Student: What is the starting design, and how does it sit on its target?

The target sequence is: MKCSLLIASMLISTTFNVFADEAKNLKVHEEISIDAPSVKVWEKVNNFNDLGAWHPAVKTTEIVKGENNKVGAERLLTLQDGGTIKEKLLKYNAKAKTFKYSIIEGVLPVTSYASSVTVKQVGKNKSIVVWDGTFKRKDTSATPAEGQDDATAVKVITSVYRGGLDNLKKISE

The starting nanobody is: EVQLVESGGGLVQAGESLRLSCAASGSISKADYLGWYRQPPGKQREGVAAIFTLGITEYAESVKGRFAISKANAKNTVYLQMNSLRPEDTAVYYCKVAIEKTAYWGQGTQVTVSS

Co-folded model of the target and the binder:
């Protein structure tokens, strides 16, 4: 009587663990229009060693491996609240006004994170800045811990991109 | 391993304020999640307020505008300022901190709001 129910509960739990879905690839795309030439906007974002020049959440940036603005450089970000993020430069093209980077480790609720920032000219005194990210939630288990799930990953990354882009517009105009 | 100890609970009248503290035995500067939960009498534990990285906050609808979560990294402490308390805010309040895929819970502090 009770044994049959317990066996079914164990089988359900085992089946759930075996067939649980893998964490999905998530995307965030944010952009902003800035009334300034792309060269001027690029000058504000082009220094891998100084994210805090335009992102208000970042207190300090330090190159801890490699050479600034060279592929393979690693930067350590210290946030205003004391948290840290370590990131690696994957691609840098000043002529195309774009760079790509990944997160090695840090406090953001993501894994497998890669991102690009691109400054596009759309008029003599008008630019669009695009910030794209792809990632998975930090807790890739079938039942992610609160604060480490898909919804949190998307929410936090979106807020990071908006916070940076909004401030970049403010300081560029 | 991080241990969390909540304090600041007690008995108050409706409309009054309380400030809860959650002292951590280790650094919370690398936490990717800091939160307050509560368990009302006879109900399941529910989320109340959270701080994600970069100071991004989220609140349960029932407490928006009345409660404020904050932290002091230098003191390894998370706070919950609770204003305009109501009888339905009566619960055991728990602190949660997530660091490197590990979640830590406090043992809870009782908040009782009388009419």
């Amino acid at each position: 009587m009770k044994c049959s129910l317990l066996i079914a509960s164990m089988l359900i739990s085992t089946t759930f663990n075996v067939f649980a879905d893998e964490a999905k690839n998530l995307k965030v795309h944010e952009e902003i229009s800035i009334d300034a030439p792309s060269v001027k906007v690029w000058e504000k974002v082009n220094n891998f060693n100084d994210l805090g020049a335009w992102h208000p959440a970042v207190k300090t940036t330090e190159i801890v491996k490699g050479e600034n603005n060279k592929v393979g450089a690693e930067r350590l970000l210290t946030l205003q609240d004391g948290g840290t993020i370590k990131e690696k430069l994957l691609k840098y093209n000043a002529k195309a006004k774009t760079f790509k980077y990944s997160i090695i480790e840090g406090v953001l609720p993501v894994t497998s994170y890669a991102s690009s920032v691109t400054v596009k000219q759309v008029g003599k005194n008008k630019s669009i800045v695009v910030w794209d990210g792809t990632f998975k939630r930090k807790d890739t288990s079938a039942t992610p811990a609160e604060g480490q799930d898909d919804a949190t990953a998307v929410k936090v990354i979106t807020s990071v991109y908006r916070g940076g882009l909004d401030n970049l517009k403010k300081i560029s105009e | 391993e991080v241990q969390l100890v909540e304090s600041g609970g007690g008995l108050v009248q409706a409309g009054e304020s309380l400030r809860l503290s959650c002292a951590a035995s280790g650094s919370i500067s690398k936490a990717d999640y800091l939160g307050w939960y509560r368990q009302p009498p006879g109900k399941q534990r529910e989320g109340v307020a959270a701080i994600f990285t970069l100071g991004i906050t989220e609140y349960a609808e029932s407490v928006k505008g009345r409660f404020a979560i904050s932290k002091a990294n230098a003191k390894n402490t998370v706070y919950l300022q609770m204003n305009s308390l109501r009888p339905e805010d009566t619960a055991v309040y728990y602190c949660k901190v997530a660091i490197e895929k590990t979640a830590y819970w406090g043992q809870g502090t009782q908040v009782t709001v009388s009419s």

Tutor: The target is an SRPBCC family protein from Methylophilaceae. Every structure and outcome here is a model's prediction, with no binding measured. Numbering is sequential along each chain, not by an antibody scheme.

The binder's CDR2 lays F52, L54 and I56 against a target helix carrying T152, V156, S159 and V160, while E58 pairs with that helix's K155. In CDR1, binder D32 pairs with target K138, and Y33 rests on the target loop at E146 and G147. Binder K96 and K71 form salt bridges with target E146 and D81, respectively.

Student: What happens with Y to H at position 33 and I to Q at position 56?

Tutor: This mutant is less likely to bind, by the model, and has no reliable pose. Glutamine brings a polar group where isoleucine lay on target V156 and S159, and histidine replaces the ring on E146 and G147. Either could be responsible. The start remains the best design so far.

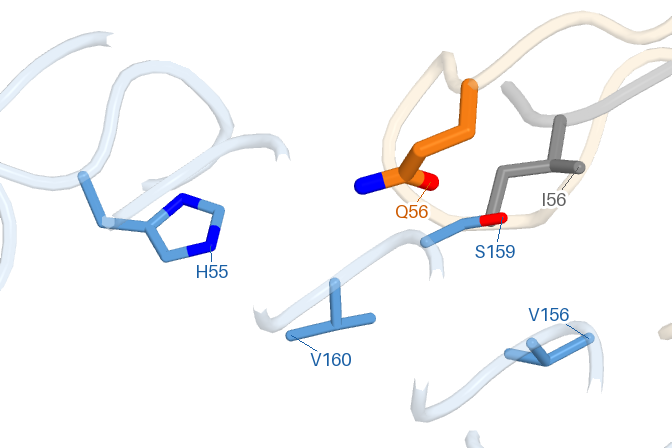
I to Q at position 56 near target V156, S159 and V160, with the old side chain gray, the new one orange and target residues blue. Dashes in these pictures mark polar contacts in a single prediction; the text counts only contacts that most of the models share.

Student: And S to V at position 29 with T to P at position 53?

Tutor: Predicted affinity rises, and both changes carry forward. Valine, like serine, only grazes target G82, G83 and V107. Proline brushes target V107 and its neighbors, where threonine rested firmly on V107, and binder Y33 gains a hydrogen bond to target E146. Proline may stiffen CDR2 usefully, though its effect isn't separated from valine's.

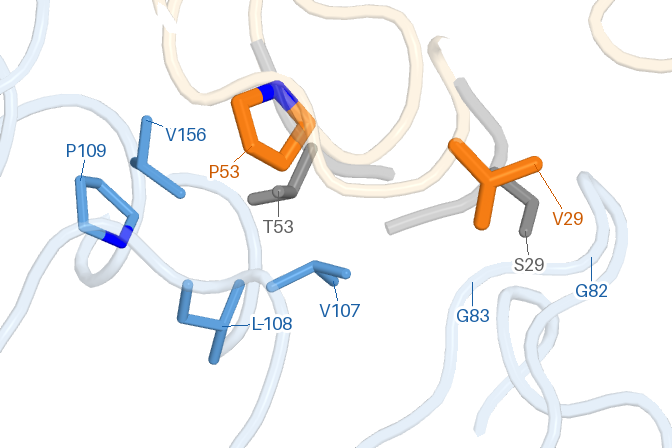
T to P at position 53 and S to V at position 29, with target G82, G83, V107 and V156.

Student: What about D to N at position 32?

Tutor: Predicted affinity is about the same, so the change is not kept. Asparagine gives up the salt bridge to target K138 but still hydrogen-bonds to Q148, and now touches P109. That charge pair looks dispensable.

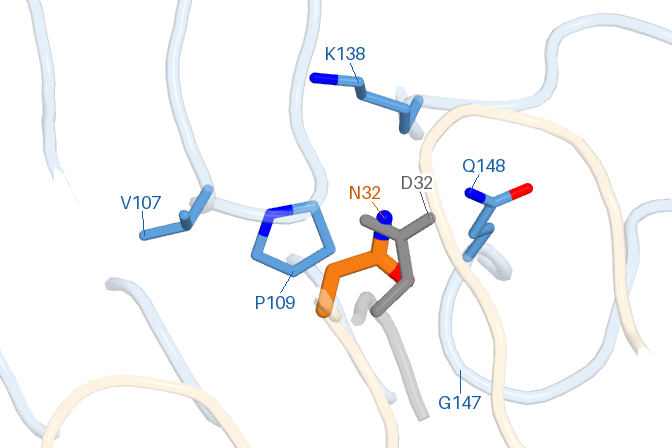
D to N at position 32, with target P109, K138 and Q148.

Student: How about V to A at position 29 and P to I at position 53?

Tutor: That makes a poorer predicted binder, and both are dropped. Alanine has no lasting contact, while isoleucine presses on target V107, P109 and V156. The pose moves, and binder D32 loses target K138. Extra bulk at 53 may displace the binder, though alanine could also contribute.

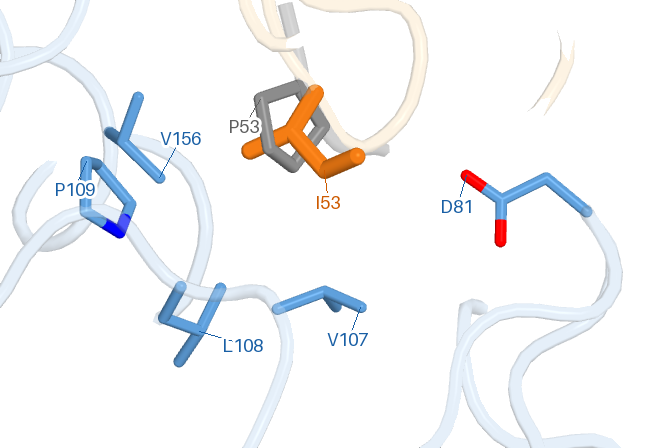
P to I at position 53, with target V107, P109 and V156.

Student: What does A to K at position 103 do?

Tutor: The mutant is about as likely to bind, by the model, and alanine stays. Neither side chain holds a contact with the target from this CDR3 position, which may be why the added charge matters little.

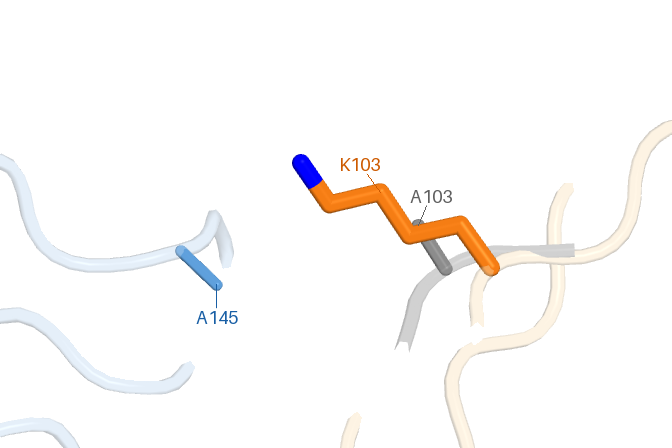
A to K at position 103, with target A145.

Student: And Y to E at position 33 with P to V at position 53?

Tutor: Predicted affinity falls sharply, so neither is kept. The model cannot place this mutant with confidence. Tyrosine's hydrogen bond to target E146 gives way to an acid that might repel that residue, and valine removes proline's backbone constraint. The blame can't be divided.

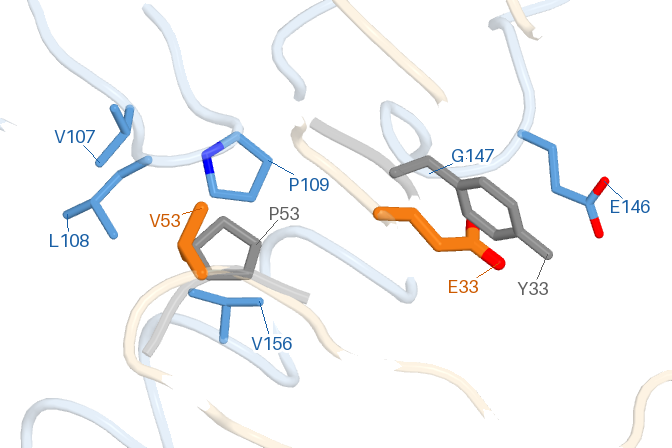
Y to E at position 33 and P to V at position 53, with target E146, G147 and V107.

Student: What about E to A at position 58?

Tutor: It is expected to be a much weaker binder, and glutamate stays. Alanine cannot form the salt bridge to target K155, and no dependable pose emerges. Since this change comes alone, it suggests that the pair anchors CDR2 to the helix.

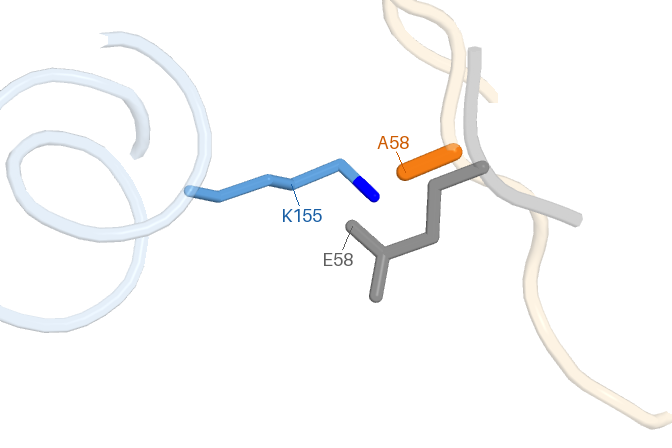
E to A at position 58, with target K155.

Student: How do Y to V at position 33 and I to V at position 56 fare?

Tutor: They give a better predicted binder, which becomes the best design so far. V33 keeps target G147 but loses tyrosine's contacts with E146. V56 keeps target K155 and S159 but leaves V156. Meanwhile binder F52 settles on target V156, and P53 on V107. Smaller hydrophobic side chains may let their neighbors seat better, though the credit belongs to the pair.

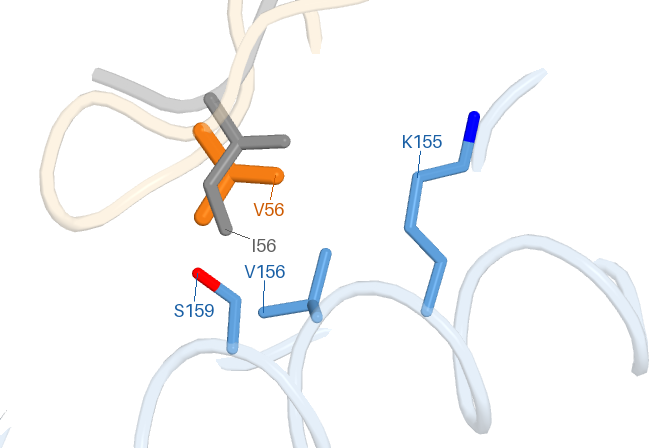
I to V at position 56, with target K155, V156 and S159.

Student: And D to E at position 32 with A to H at position 98?

Tutor: This mutant is far less likely to bind, by the model, and is set aside. The longer glutamate keeps the salt bridge to target K138 and touches V107, but loses the hydrogen bond to Q148. Histidine now lies against Q148, whereas alanine just skimmed target E146. Either enlargement might crowd this loop.

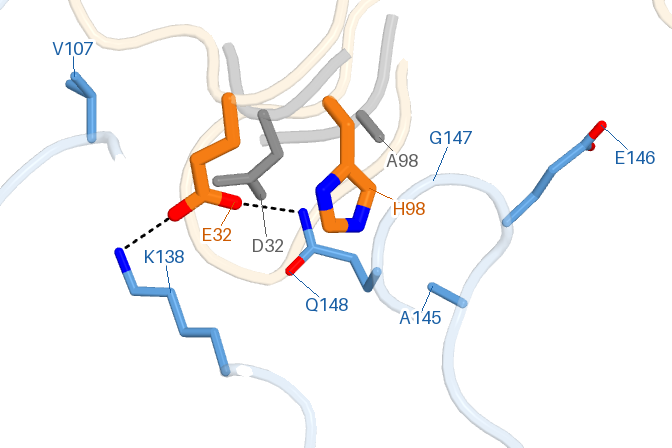
D to E at position 32 and A to H at position 98, with target V107, K138, E146 and Q148.

Student: What about V to H at position 33?

Tutor: Predicted affinity drops steeply, so valine stays. Histidine touches target G147 just as valine does, but binder E58 loses its salt bridge to target K155. Perhaps the polar ring fits this loop poorly and disturbs the interface farther away.

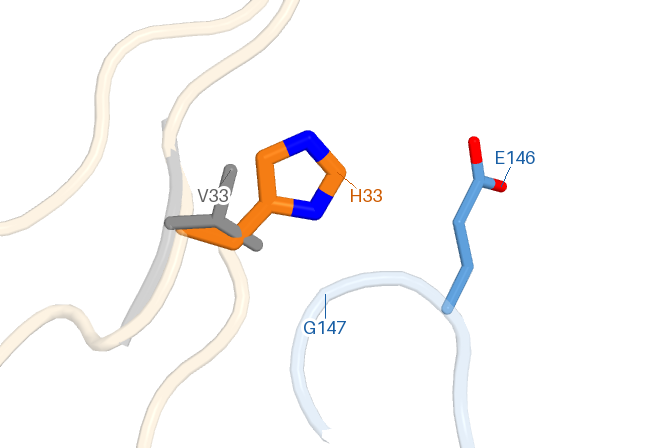
V to H at position 33, with target E146 and G147.

Student: What comes of G to N at position 55 and K to R at position 101?

Tutor: The mutant is expected to be a stronger binder, and both changes are kept. Neither residue at 55 makes a lasting target contact. Arginine preserves lysine's salt bridge to target D139 and rests on A145 instead of D139. Its broad charged tip may suit that loop, but asparagine could also help by shaping CDR2.

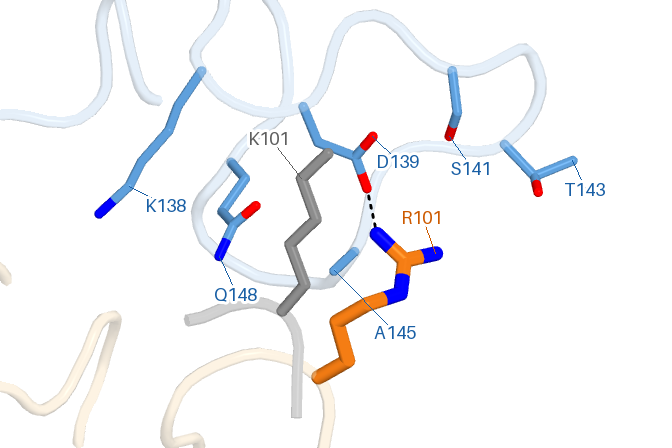
K to R at position 101, with target D139, T143 and A145.

Student: And P to G at position 53?

Tutor: That is a much poorer predicted binder, so proline remains. Glycine trades side-chain contact with target V107 for a hydrogen bond between their backbones. The pose changes, and binder D32 lets go of target G147 and Q148. Glycine's flexibility may cost CDR2 a shape that proline holds.

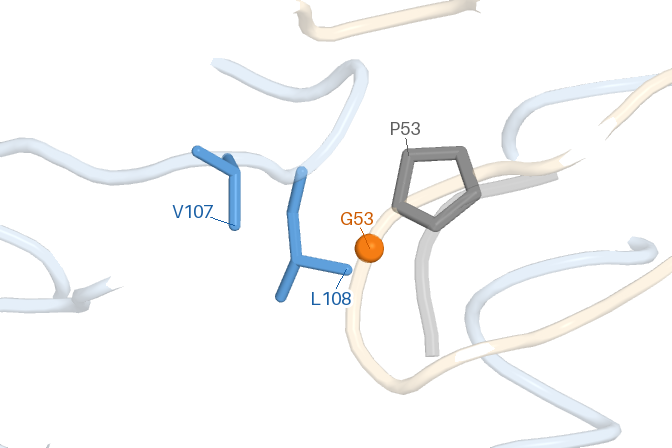
P to G at position 53, with target V107 and L108.

Student: How about L to V at position 54?

Tutor: Predicted affinity rises, making this the best design so far. Leucine reaches target A57, L79, L108 and V160, while valine keeps only V160. The contacts don't explain the gain, though a shorter hydrophobic side chain might fit with less strain.

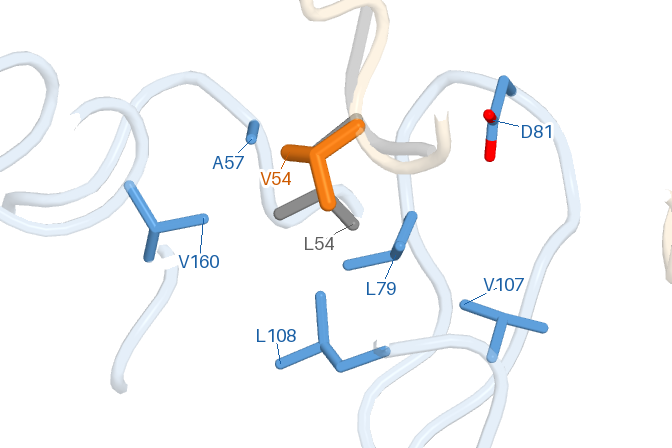
L to V at position 54, with target A57, L79, L108 and V160.

Student: And V to D at position 54?

Tutor: By the model, it is far less likely to bind, and valine stays. No trustworthy pose is found. Aspartate would put a charge against hydrophobic target V160, near the acidic D81, which probably makes it costly to bury.

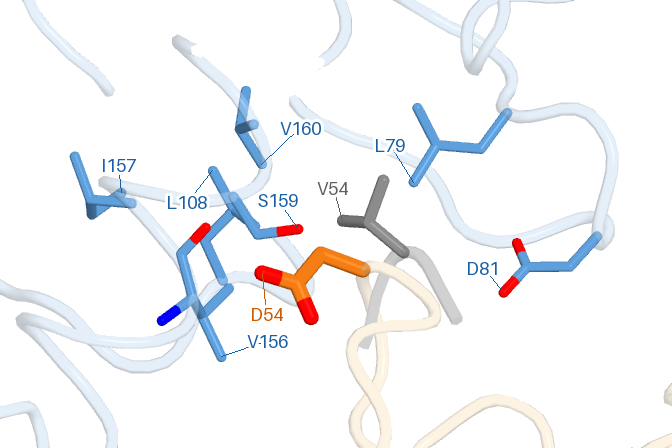
V to D at position 54, overlaid on the earlier design's pose, with target L79, D81, L108 and V160.

Student: What about F to L at position 52 with P to Y at position 53?

Tutor: Predicted affinity falls a long way, and both are discarded. Leucine keeps target T152 and V156 but lacks the aromatic ring's contact with K155. Tyrosine reaches target L108 as well as V107, while binder K71 stops leaning on target D81. The lost ring at 52 or the added bulk at 53 could be the cause.

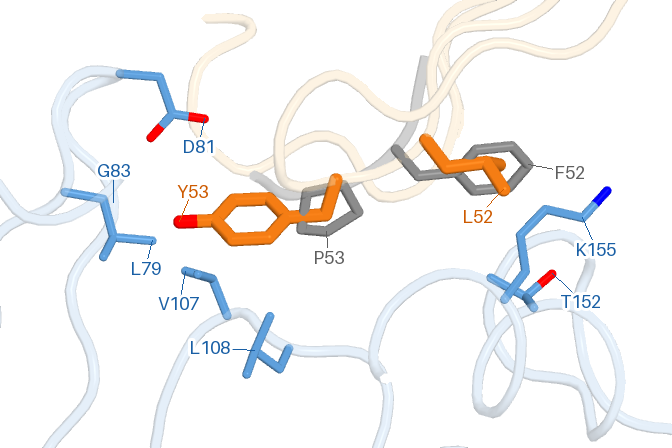
F to L at position 52 and P to Y at position 53, with target V107, L108, T152 and K155.

Student: And V to Q at position 29 with V to H at position 33?

Tutor: This is expected to be a far weaker binder, so both valines stay. Glutamine makes firmer contact with target G82, and histidine keeps E146 but loses G147. Binder E58 again loses its salt bridge to target K155, as with histidine alone, so histidine may account for much of the loss.

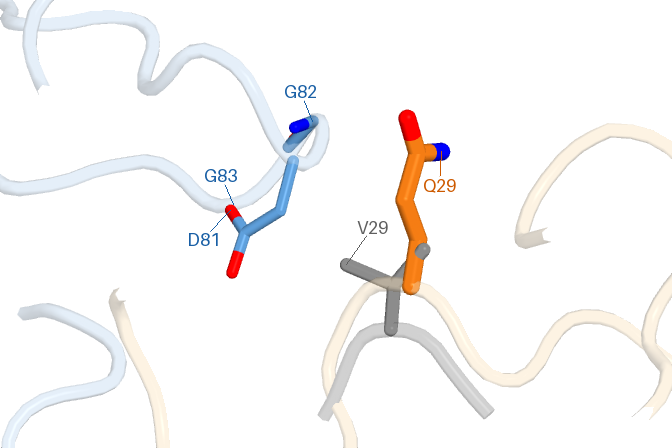
V to Q at position 29, with target D81, G82 and G83.

Student: What happens with K to N at position 30 and D to N at position 32?

Tutor: The mutant is more likely to bind, by the model, and both changes carry forward. N30 grazes target V107, where lysine had no lasting contact. N32 gives up the salt bridge to target K138, keeps G147 and Q148, and adds a hydrogen bond to the backbone of E146. Its amide can donate such a bond, unlike charged aspartate. Still, N32 alone made little difference earlier, so the gain may depend on N30 or the intervening changes.

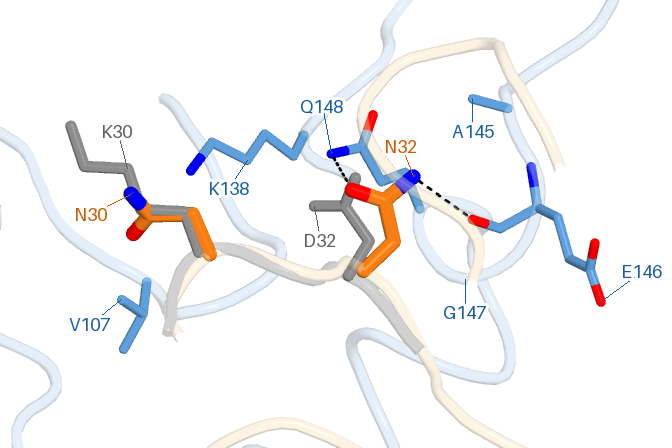
K to N at position 30 and D to N at position 32, with target V107, K138, E146 and Q148.

Student: And N to R at position 32 with P to N at position 53?

Tutor: That is a far poorer predicted binder, and neither is kept. Arginine retains the bond to target E146's backbone but loses the one to Q148. N53 hydrogen-bonds to target V107's backbone and touches P109, yet binder F52 and V56 lose target V156 and S159, respectively. The new contacts seem not to repay a looser hold on the helix.

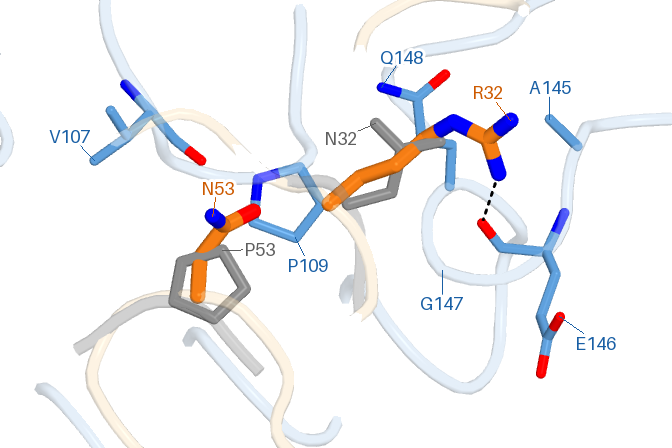
N to R at position 32 and P to N at position 53, with target V107, P109, E146 and Q148.

Student: Which design is best overall?

Tutor: The one that adds N30 and N32 to V29, V33, P53, V54, N55, V56 and R101. Its modelled interface is confident, and it is expected to be a much stronger binder than the start.

Its sequence is: EVQLVESGGGLVQAGESLRLSCAASGSIVNANVLGWYRQPPGKQREGVAAIFPVNVTEYAESVKGRFAISKANAKNTVYLQMNSLRPEDTAVYYCKVAIERTAYWGQGTQVTVSS

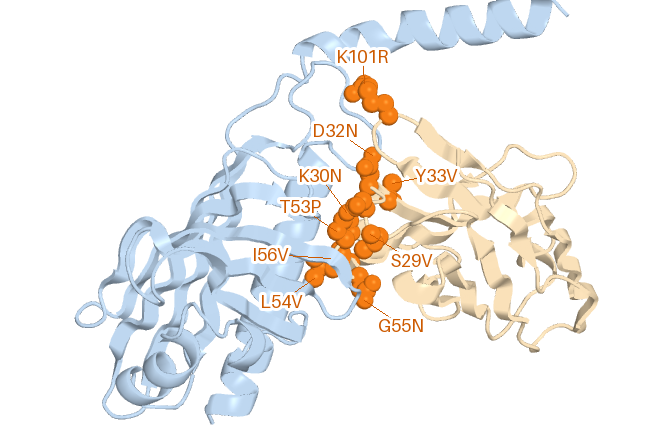
The final complex, with the target pale blue, the binder pale orange and side chains that differ from the start as orange spheres.

Student: So what does this target want from a binder?

Tutor: The predictions favor a compact hydrophobic CDR2 along the target helix: F52 on T152, K155 and V156, with valines at 54 and 56. They favor proline at 53, beside target V107, and glutamate at 58 to pair with target K155. The support is clearest for 53, 54 and 58, where single changes isolate the effect.

Against the target loop from E146 to Q148, they favor a short hydrogen-bonding side chain at 32 and valine at 33. Binder R101 pairs with target D139. Binder K71 and K96 pair with target D81 and E146, though neither lysine is varied.

The predictions argue against an acid at 54, histidine at 33, glycine at 53 and losing the acid at 58. Longer side chains at 32 and bulky ones at 53 also fare poorly, but only in combined changes. Extra contacts are no guarantee here, since trimming a side chain can raise predicted affinity.